# Fitting an antibody to an integron gene cassette protein

How does an antibody hold a surface where greasy side chains, charged groups and exposed backbone lie side by side? Nonpolar groups favor burial, while polar groups need new partners when they give up water. That is the problem posed by this site on a bacterial integron gene cassette protein.

Target sequence: MSEYKFTQYFENDVLLKRPYLKKEWCIRVIQNPLKCEPQENNRFRFWGIIPEFDNKILRVITLENKTTIHNAFPDRRFKL

Starting antibody Fv: VH: EVQLVESGGGLVQPGGSLRLSCAASGFTLSKYFIHWVRQAPGKGLEWVARINTGFGITNYADSVKGRFTISADTSKNTAYLQMNSLRAEDTAVYYCARAISESLPGILGYWGQGTLVTVSS VL: DIQMTQSPSSLSASVGDRVTITCRASQDIRELLAWYQQKPGKAPKLLIYSADTLESGVPSRFSGSGSGTDFTLTISSLQPEDFATYYCQQAVFPPATFGQGTKVEIK

Predicted structure:
Amino acid sequence: MSEYKFTQYFENDVLLKRPYLKKEWCIRVIQNPLKCEPQENNRFRFWGIIPEFDNKILRVITLENKTTIHNAFPDRRFKL
Amino acid sequence: EVQLVESGGGLVQPGGSLRLSCAASGFTLSKYFIHWVRQAPGKGLEWVARINTGFGITNYADSVKGRFTISADTSKNTAYLQMNSLRAEDTAVYYCARAISESLPGILGYWGQGTLVTVSS
Amino acid sequence: DIQMTQSPSSLSASVGDRVTITCRASQDIRELLAWYQQKPGKAPKLLIYSADTLESGVPSRFSGSGSGTDFTLTISSLQPEDFATYYCQQAVFPPATFGQGTKVEIK
Repeated sequence: MSEYKFTQYFENDVLLKRPYLKKEWCIRVIQNPLKCEPQENNRFRFWGIIPEFDNKILRVITLENKTTIHNAFPDRRFKL
Repeated sequence: EVQLVESGGGLVQPGGSLRLSCAASGFTLSKYFIHWVRQAPGKGLEWVARINTGFGITNYADSVKGRFTISADTSKNTAYLQMNSLRAEDTAVYYCARAISESLPGILGYWGQGTLVTVSS
Repeated sequence: DIQMTQSPSSLSASVGDRVTITCRASQDIRELLAWYQQKPGKAPKLLIYSADTLESGVPSRFSGSGSGTDFTLTISSLQPEDFATYYCQQAVFPPATFGQGTKVEIK
């Protein structure tokens, strides 16, 4: 049973705009973040390194429940 | 003042069980990652497990998966490590540690003084 | 898992000496490295995080440097209270992994 979901925005806009993204990367980042914090509109953001994507930092944004993924993108300006 | 106090260590036979407690004060436990790190006599540090109840995250070292369970009781501001099927190689001082901030899970800013677990016949 | 290898495993030094300890990661961890000090019978204490950021209350004789795979902890003028074991730790991926430690002893 999968405990993770993706919004229609993620499925219909994010993945189309960024076809290189993999859903498994987003789940991995949420489960093993190197940084995480709340953001506006009752959302949460998580950062993680994706070794198989040239060690890029991926930012993943979830809804309030922290398990419904809304957005994800490489974060080139990430700092601790 | 941030404080972490471990308890529940002791002598136990192989195959036995113990539950360690980590009583936290000076901060809200559910806002931070809490880790267990152990150190066998004369050896280095070995990470065991972590929990953040606010984010719903738990992770375990492979050496303890299936035998150890990390948990927390937010009403008591206390984390626990339930250790089952104990082996001689689990003998160590067990430390609990808190992440340095709410947002940085992996940097261990605050440590308790540890509790000794000895697994011996 | 990311292996962390420290060098040397131990060293002897005199008060006032400059001491350098190195840590090598088995893969690129950017700057996501911490250093800890541990005295006998005591819990570890965080000294440095993000490779070069000194934790509050840590004396300025301690400094860290490096990125990627190679990192260094330096004590510019060793004091009597600095005789301890030092550990590096990567903060990128669970399981959190520590170096094997470097014991700094009085000569």

Numbering runs sequentially along each chain, not by an antibody convention. Binder residues carry the label VH or VL, and unlabelled residues belong to the target. Every structure and outcome here is computed, and nothing is measured in a laboratory.

At the start, VH CDR-H3 lies along the target from Pro33 to Cys36. VH Phe55 rests against Cys36, Phe44, Phe46 and Lys66, while the VL loops reach Leu34, Ile49, Pro51, Ile57 and Leu80. Each mutant is built on the running best and compared with it.

## 1. VH L104G

What happens when CDR-H3 gives up a side chain? Predicted binding is improved, and L104G enters the running best. VH Leu104 lies against Lys35, whereas glycine only grazes Leu34 and Lys35. Nearby, VH Pro105 trades Pro33 for Leu80 and VH Arg50 gains a hydrogen bond to the Pro33 backbone, although VH Gly54 loses its bond to Lys66. Glycine may let this proline-containing loop settle more comfortably.

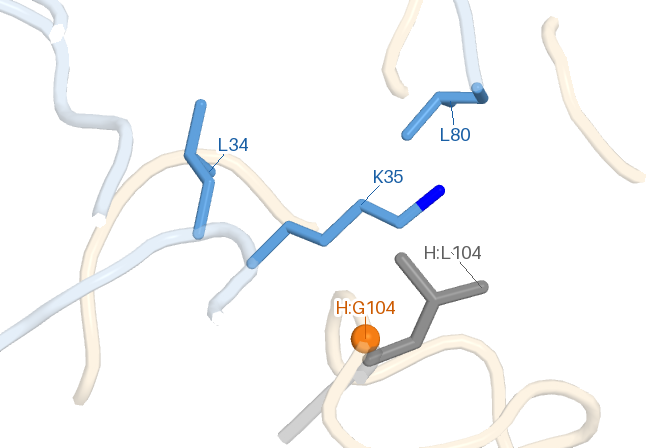
VH L104G beside Leu34, Lys35 and Leu80, with the old side chain gray, the new one orange and target residues blue. Here and below, any dashes link polar atoms that lie close in one sampled model; some don't hold up in repeat predictions, and the text doesn't count them.

## 2. VH P105S

How does serine compare with the proline next door? The modelled interface deteriorates. VH Ser105 hydrogen-bonds to the backbone of Pro33 and Leu34, but gives up proline's nonpolar contact with Leu34 and Leu80. Beside VH Gly104, losing the rigid ring may leave the loop too flexible to profit from those bonds.

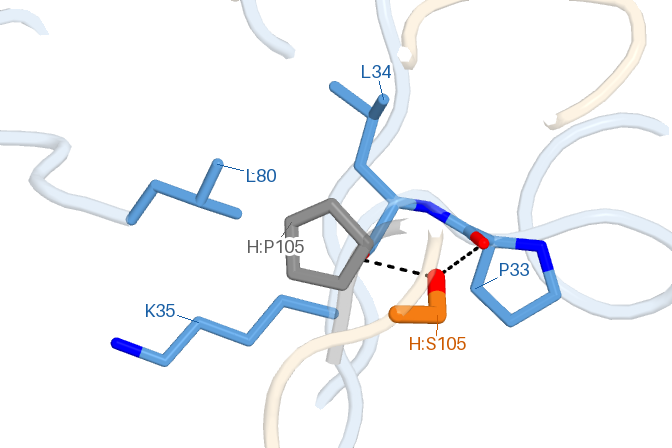
VH P105S with Pro33, Leu34, Lys35 and Leu80.

## 3. VH F55L and VL F93L

Can leucine stand in for phenylalanine in both CDR-H2 and CDR-L3? Predicted binding is sharply reduced. In the running best, VH Phe55 nestles among Cys36, Glu37, Phe44, Phe46 and Lys66, and VL Phe93 leans on Pro51. The mutant has no reliable modelled placement, and this pair alone cannot tell us which ring matters.

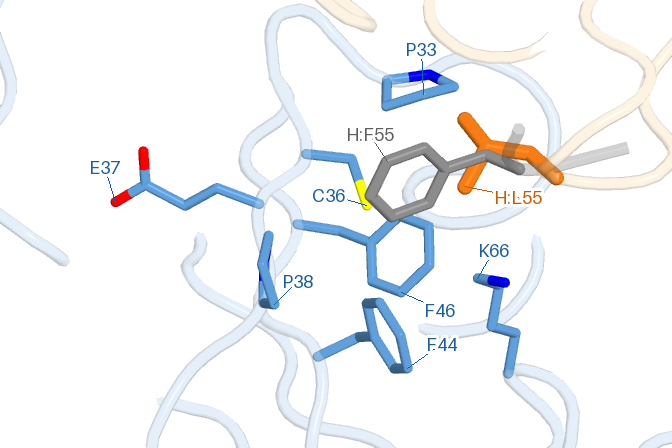
VH F55L with Cys36, Phe44, Phe46, Lys66 and neighboring target residues.

## 4. VL I29E and VL F93M

What about an acid in CDR-L1 and a methionine in CDR-L3? The pair is predicted to be neutral, so the running best stands. VL Ile29 only brushes Asn55, and glutamate finds no lasting partner. VL Met93 keeps the contact with Pro51 and adds Ile49, so a flexible nonpolar chain seems adequate here.

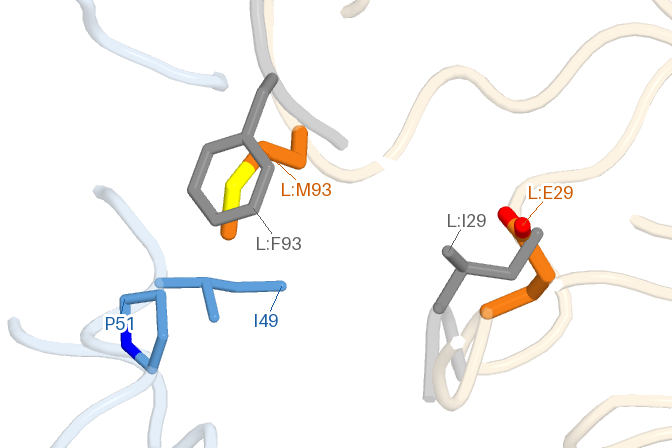
VL F93M and VL I29E, with Ile49 and Pro51.

## 5. VH S103T and VH G104Y

What does added bulk do in CDR-H3? It is expected to hurt badly. VH Thr103 keeps serine's backbone bond to Cys36, and VH Tyr104 reaches Leu80 and hydrogen-bonds to Lys35, which glycine only grazes. However, VH Arg50 loses the Pro33 backbone and VH Pro105 leaves Leu80. The bulk may displace the loop, though the contacts do not explain so large a drop.

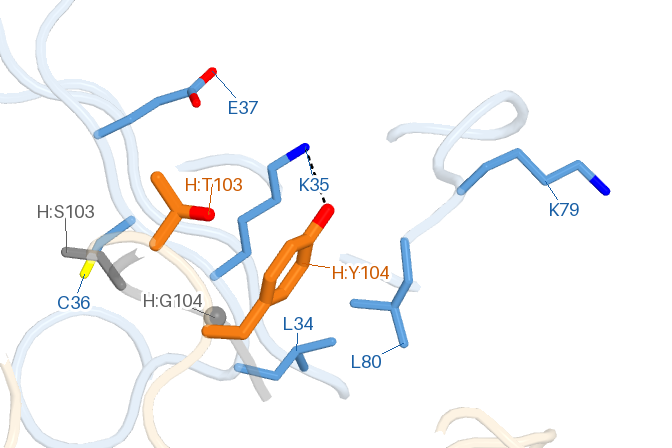
VH S103T and G104Y with Leu34 through Glu37, Lys79 and Leu80.

## 6. VH R50Y

Can tyrosine do arginine's job at the base of CDR-H2? This mutant is a much poorer predicted binder. VH Arg50 donates a hydrogen bond to the Pro33 backbone, while tyrosine merely skims Gln31 and Asn32. A long, flexible donor probably reaches this polar stretch more readily than a rigid ring does.

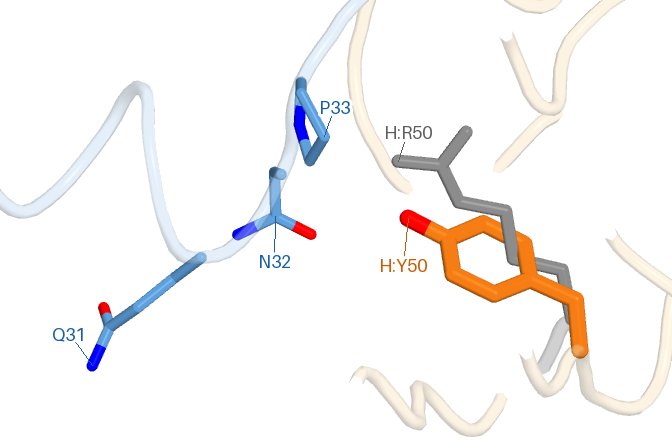
VH R50Y with Gln31, Asn32 and Pro33.

## 7. VH F33I

Will a branched side chain serve in place of the CDR-H1 ring? The change is predicted to be strongly deleterious. VH Phe33 covers Cys36, but isoleucine holds no persistent contact with the target. It likely lacks the reach and flat face that suit the polarizable cysteine sulfur.

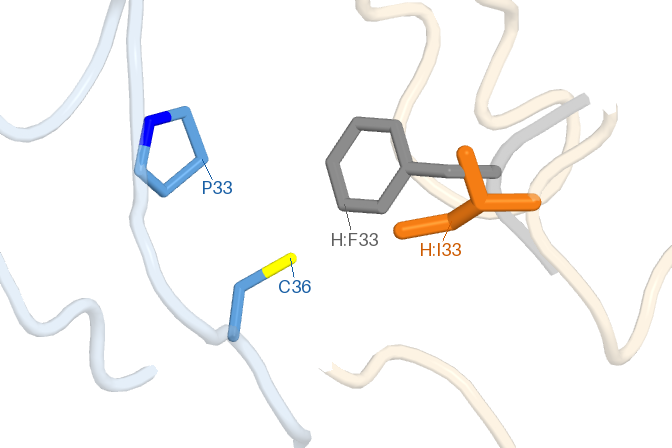
VH F33I with Pro33 and Cys36.

## 8. VH R50I and VH F55P

How does CDR-H2 fare with isoleucine and proline? Predicted binding is greatly reduced, and the complex takes no dependable shape. Isoleucine cannot donate the side-chain hydrogen bond that VH Arg50 makes to Pro33. Proline offers little of the surface that VH Phe55 presents to Phe44 and Phe46. Either loss could matter.

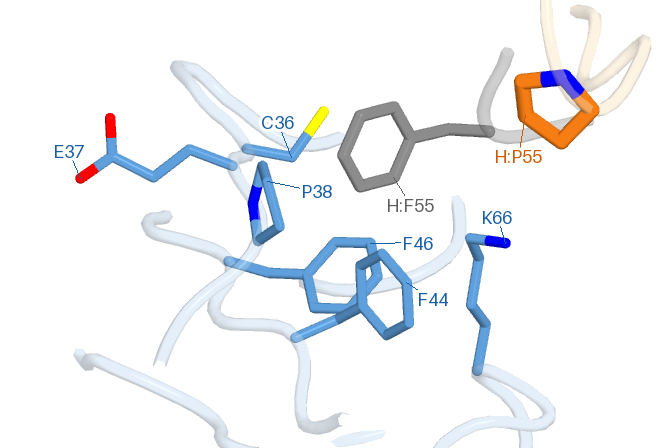
VH F55P laid onto the earlier design's pose, with Cys36, Phe44, Phe46 and Lys66.

## 9. VH F55L

What does this leucine do on its own? The modelled interface deteriorates severely. It keeps the ring's contacts with Cys36 and Phe46 but loses Glu37, Phe44 and Lys66, and VH Phe33 also slips off Cys36. Being hydrophobic is apparently not enough, and the patch seems to need a broad, flat side chain.

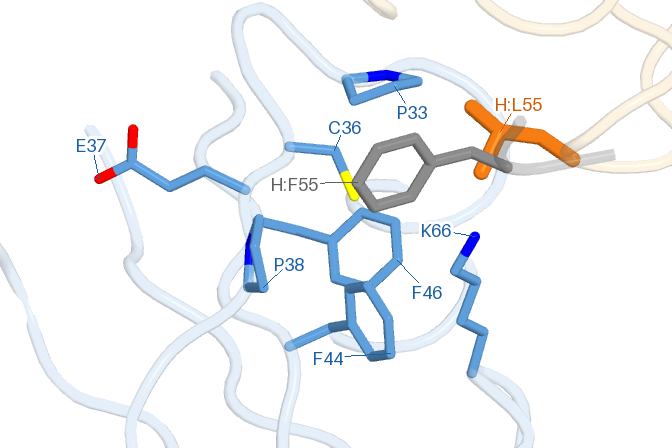
VH F55L with Cys36, Glu37, Phe44, Phe46 and Lys66.

## 10. VH F55H and VH N59Y

Could histidine supply the ring, with a tyrosine further along the chain? Together they are expected to hurt greatly, and no trustworthy bound arrangement emerges. Histidine is smaller and more polar than the VH Phe55 that meets Phe44 and Phe46. Tyrosine removes the amide of VH Asn59, which hydrogen-bonds to Asn32 and the Gln31 backbone. Their effects cannot be separated.

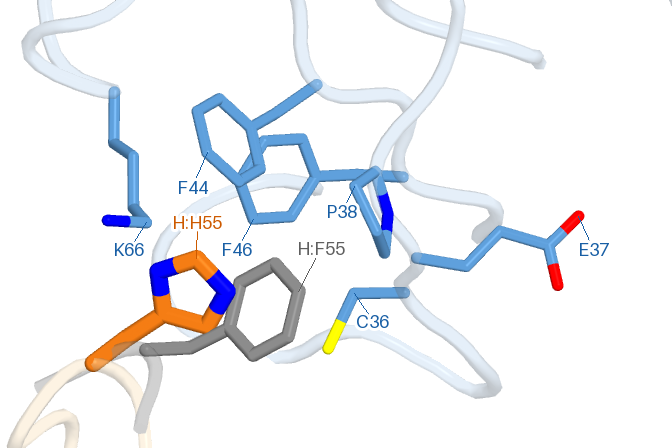
VH F55H laid onto the earlier design's pose, with Cys36, Phe44, Phe46 and Lys66.

## 11. VL F93M

And the CDR-L3 methionine by itself? Predicted binding is essentially unchanged, and the running best stays. VL Phe93 rests on Pro51, while methionine sits only loosely by Ile49 and Pro51. Close aromatic contact appears dispensable at this position.

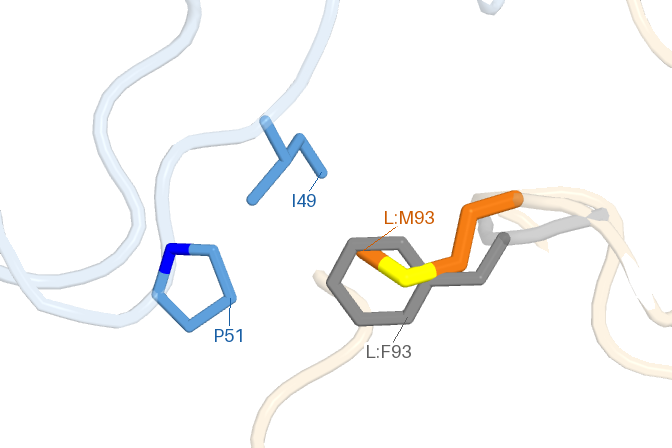
VL F93M with Ile49 and Pro51.

## 12. VH F55R and VL V92Y

What if arginine enters CDR-H2 and tyrosine enters CDR-L3? The result is a far poorer predicted binder, with an uncertain placement on the target. Arginine would put positive charge where VH Phe55 meets aromatic rings and Lys66. Tyrosine might also crowd Ile49, which VL Val92 touches, so neither change can be singled out.

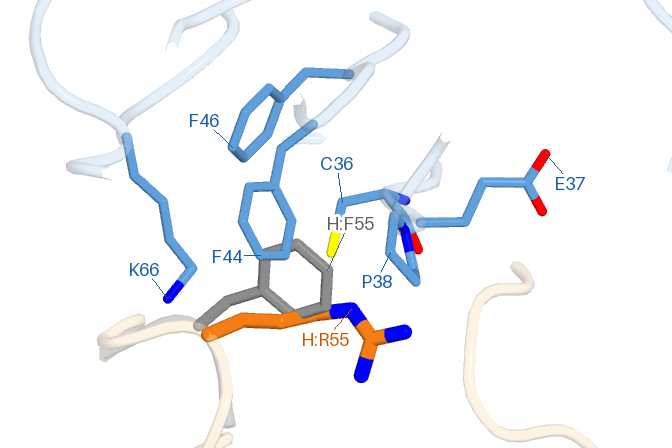
VH F55R with Cys36, Glu37, Phe44, Phe46 and Lys66.

## 13. VH F55K

With Glu37 nearby, would lysine suit this position? It is predicted to be highly deleterious, leaving no credible model of the complex. A salt bridge is conceivable, but lysine lacks the flat face that VH Phe55 turns toward Phe44 and Phe46. Burying its charge near Lys66 would probably add to the cost.

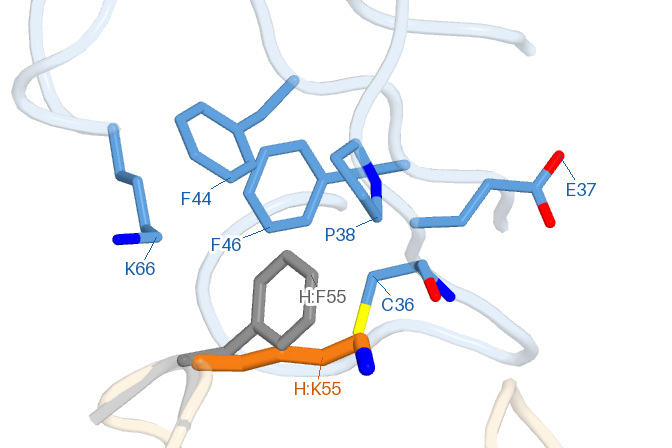
VH F55K laid onto the earlier design's pose, with Glu37, Phe44, Phe46 and Lys66.

## 14. VH I57Y and VH P105S

How does the CDR-H3 serine fare alongside a CDR-H2 tyrosine? Predicted binding is reduced. VH Tyr57 keeps isoleucine's contact with Pro33, adds Gln31 and hydrogen-bonds to the Ile30 backbone. VH Ser105 again exchanges nonpolar contact for backbone bonds, while VH Arg50 and VH Asn59 lose their bonds to the target backbone. The outcome resembles P105S alone, so tyrosine offers no evident rescue.

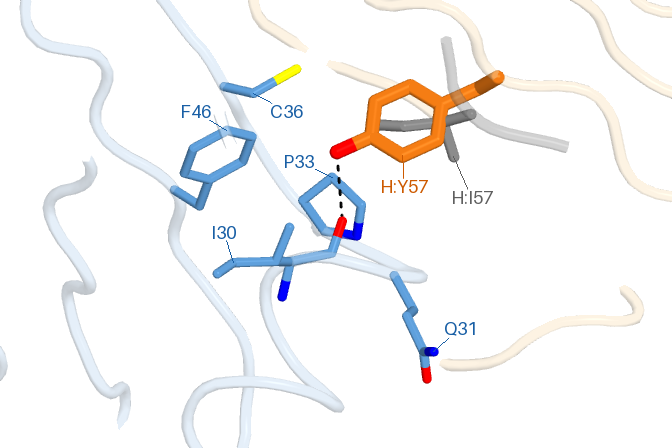
VH I57Y with Ile30, Gln31, Pro33, Cys36 and Phe46.

## 15. VL A91I and VL V92A

What follows from shifting bulk one position along CDR-L3? The modelled interface improves, and both changes join the running best. VL Ile91 lightly touches Leu80 as well as the Leu34 that alanine brushes, while VL Ala92 has a looser hold on Ile49 than valine does. The backbone of VL Pro94 gains a hydrogen bond to Asn32, but it does so in the neutral fourth mutant too. The contacts leave this gain largely unexplained.

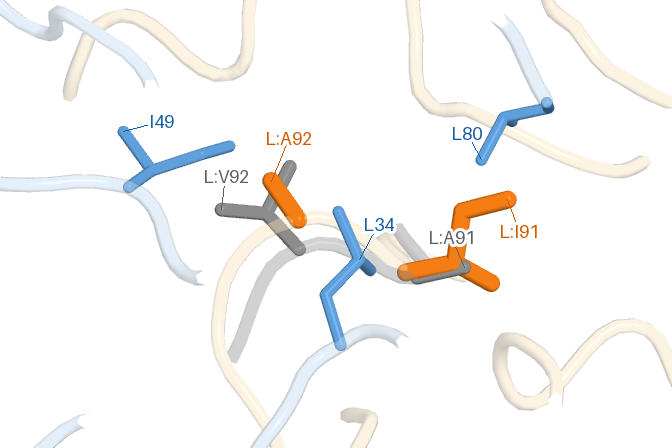
VL A91I and V92A with Leu34, Ile49 and Leu80.

## 16. VH G104L and VH P105S

What if leucine returns to CDR-H3 with serine beside it? This mutant is a better predicted binder and becomes the running best. Unlike glycine, VH Leu104 lies firmly against Lys35 and Leu80. VH Ser105 hydrogen-bonds to the backbone of Pro33 and Leu34 while keeping proline's contact with Leu34, although VH Arg50 loses its bond to Pro33.

Leucine may supply the restraint and the cover for Leu80 that proline otherwise provides, letting serine's bonds pay off. The two positions seem interdependent, though the new VL background may also contribute.

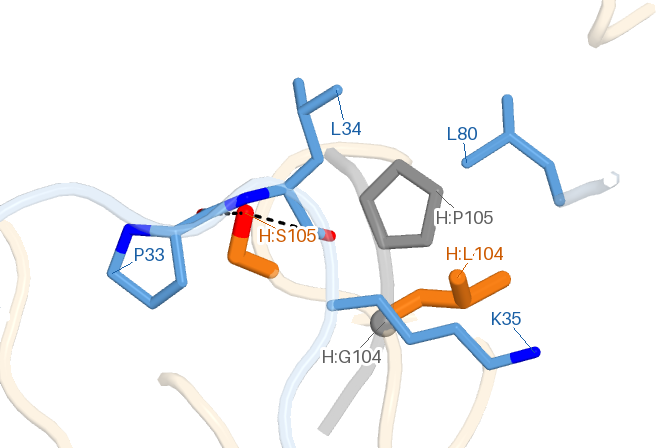
VH G104L and P105S with Pro33, Leu34, Lys35 and Leu80.

## 17. VL L32V and VL I91M

Does the exact shape of these nonpolar side chains matter? The pair is predicted to be about neutral and is not carried forward. In CDR-L1, VL Val32 meets Leu34 and Leu80 just as leucine does. VL Met91 brushes Leu34 but loses isoleucine's faint touch on Leu80. This patch seems to allow some variation in shape.

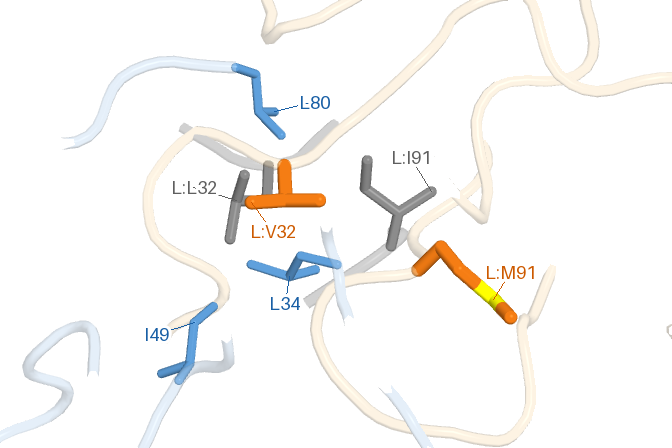
VL L32V and I91M with Leu34, Ile49 and Leu80.

## 18. VH S103T and VL F93M

How do threonine and methionine fare in this setting? Predicted binding is effectively unchanged, so the running best remains. Like serine, VH Thr103 lies against Lys35 and Glu37 and pairs with the Cys36 backbone. VL Met93 matches phenylalanine's contacts with Ile49 and Pro51. Threonine's tolerance here casts suspicion on VH Tyr104 in the fifth mutant, although the surrounding loop differs.

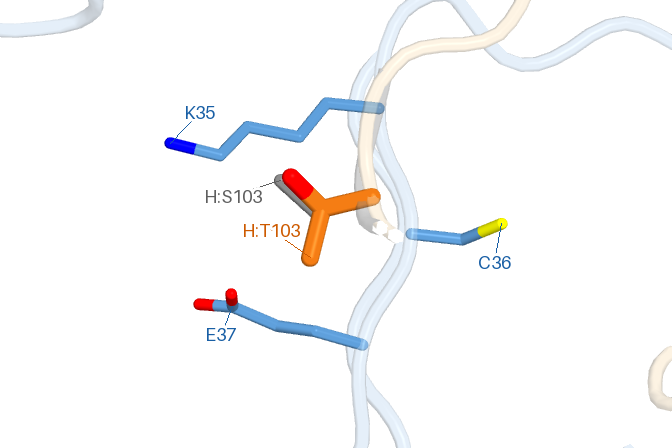
VH S103T with Lys35, Cys36 and Glu37.

## What this target wants

The best design overall is the sixteenth mutant, which differs from the start by VH P105S, VL A91I and VL V92A. It is a far better predicted binder than the start, and its interface is modelled with confidence.

Final design: VH: EVQLVESGGGLVQPGGSLRLSCAASGFTLSKYFIHWVRQAPGKGLEWVARINTGFGITNYADSVKGRFTISADTSKNTAYLQMNSLRAEDTAVYYCARAISESLSGILGYWGQGTLVTVSS VL: DIQMTQSPSSLSASVGDRVTITCRASQDIRELLAWYQQKPGKAPKLLIYSADTLESGVPSRFSGSGSGTDFTLTISSLQPEDFATYYCQQIAFPPATFGQGTKVEIK

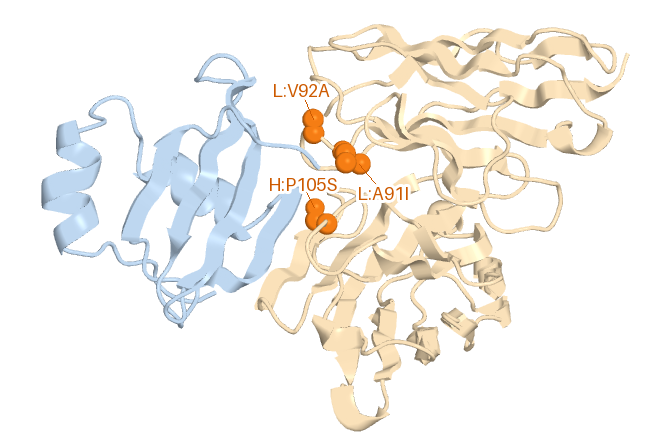
The final complex, with the target pale blue, the binder pale orange and side chains that differ from the start as orange spheres.

The predictions favor phenylalanine at VH 55, against Cys36, Phe44 and Phe46, and another at VH 33 over Cys36. They favor keeping hydrogen-bonding side chains near Gln31, Asn32 and Pro33, namely VH Arg50 and, less certainly, VH Asn59.

In CDR-H3, they favor serine or threonine at VH 103, followed by VH Leu104 and VH Ser105, which together cover Lys35 and Leu80 and pair with the target backbone. The VL side prefers the combination of VL Ile91 and VL Ala92, and accepts some nonpolar variety at VL 32, 91 and 93.

The predictions argue against smaller or charged residues at VH 55, isoleucine at VH 33, tyrosine at VH 50 and probably at VH 104, and VH Ser105 next to glycine. Above all, they favor choosing neighboring loop residues together, since a new hydrogen bond alone does not guarantee a better modelled interface.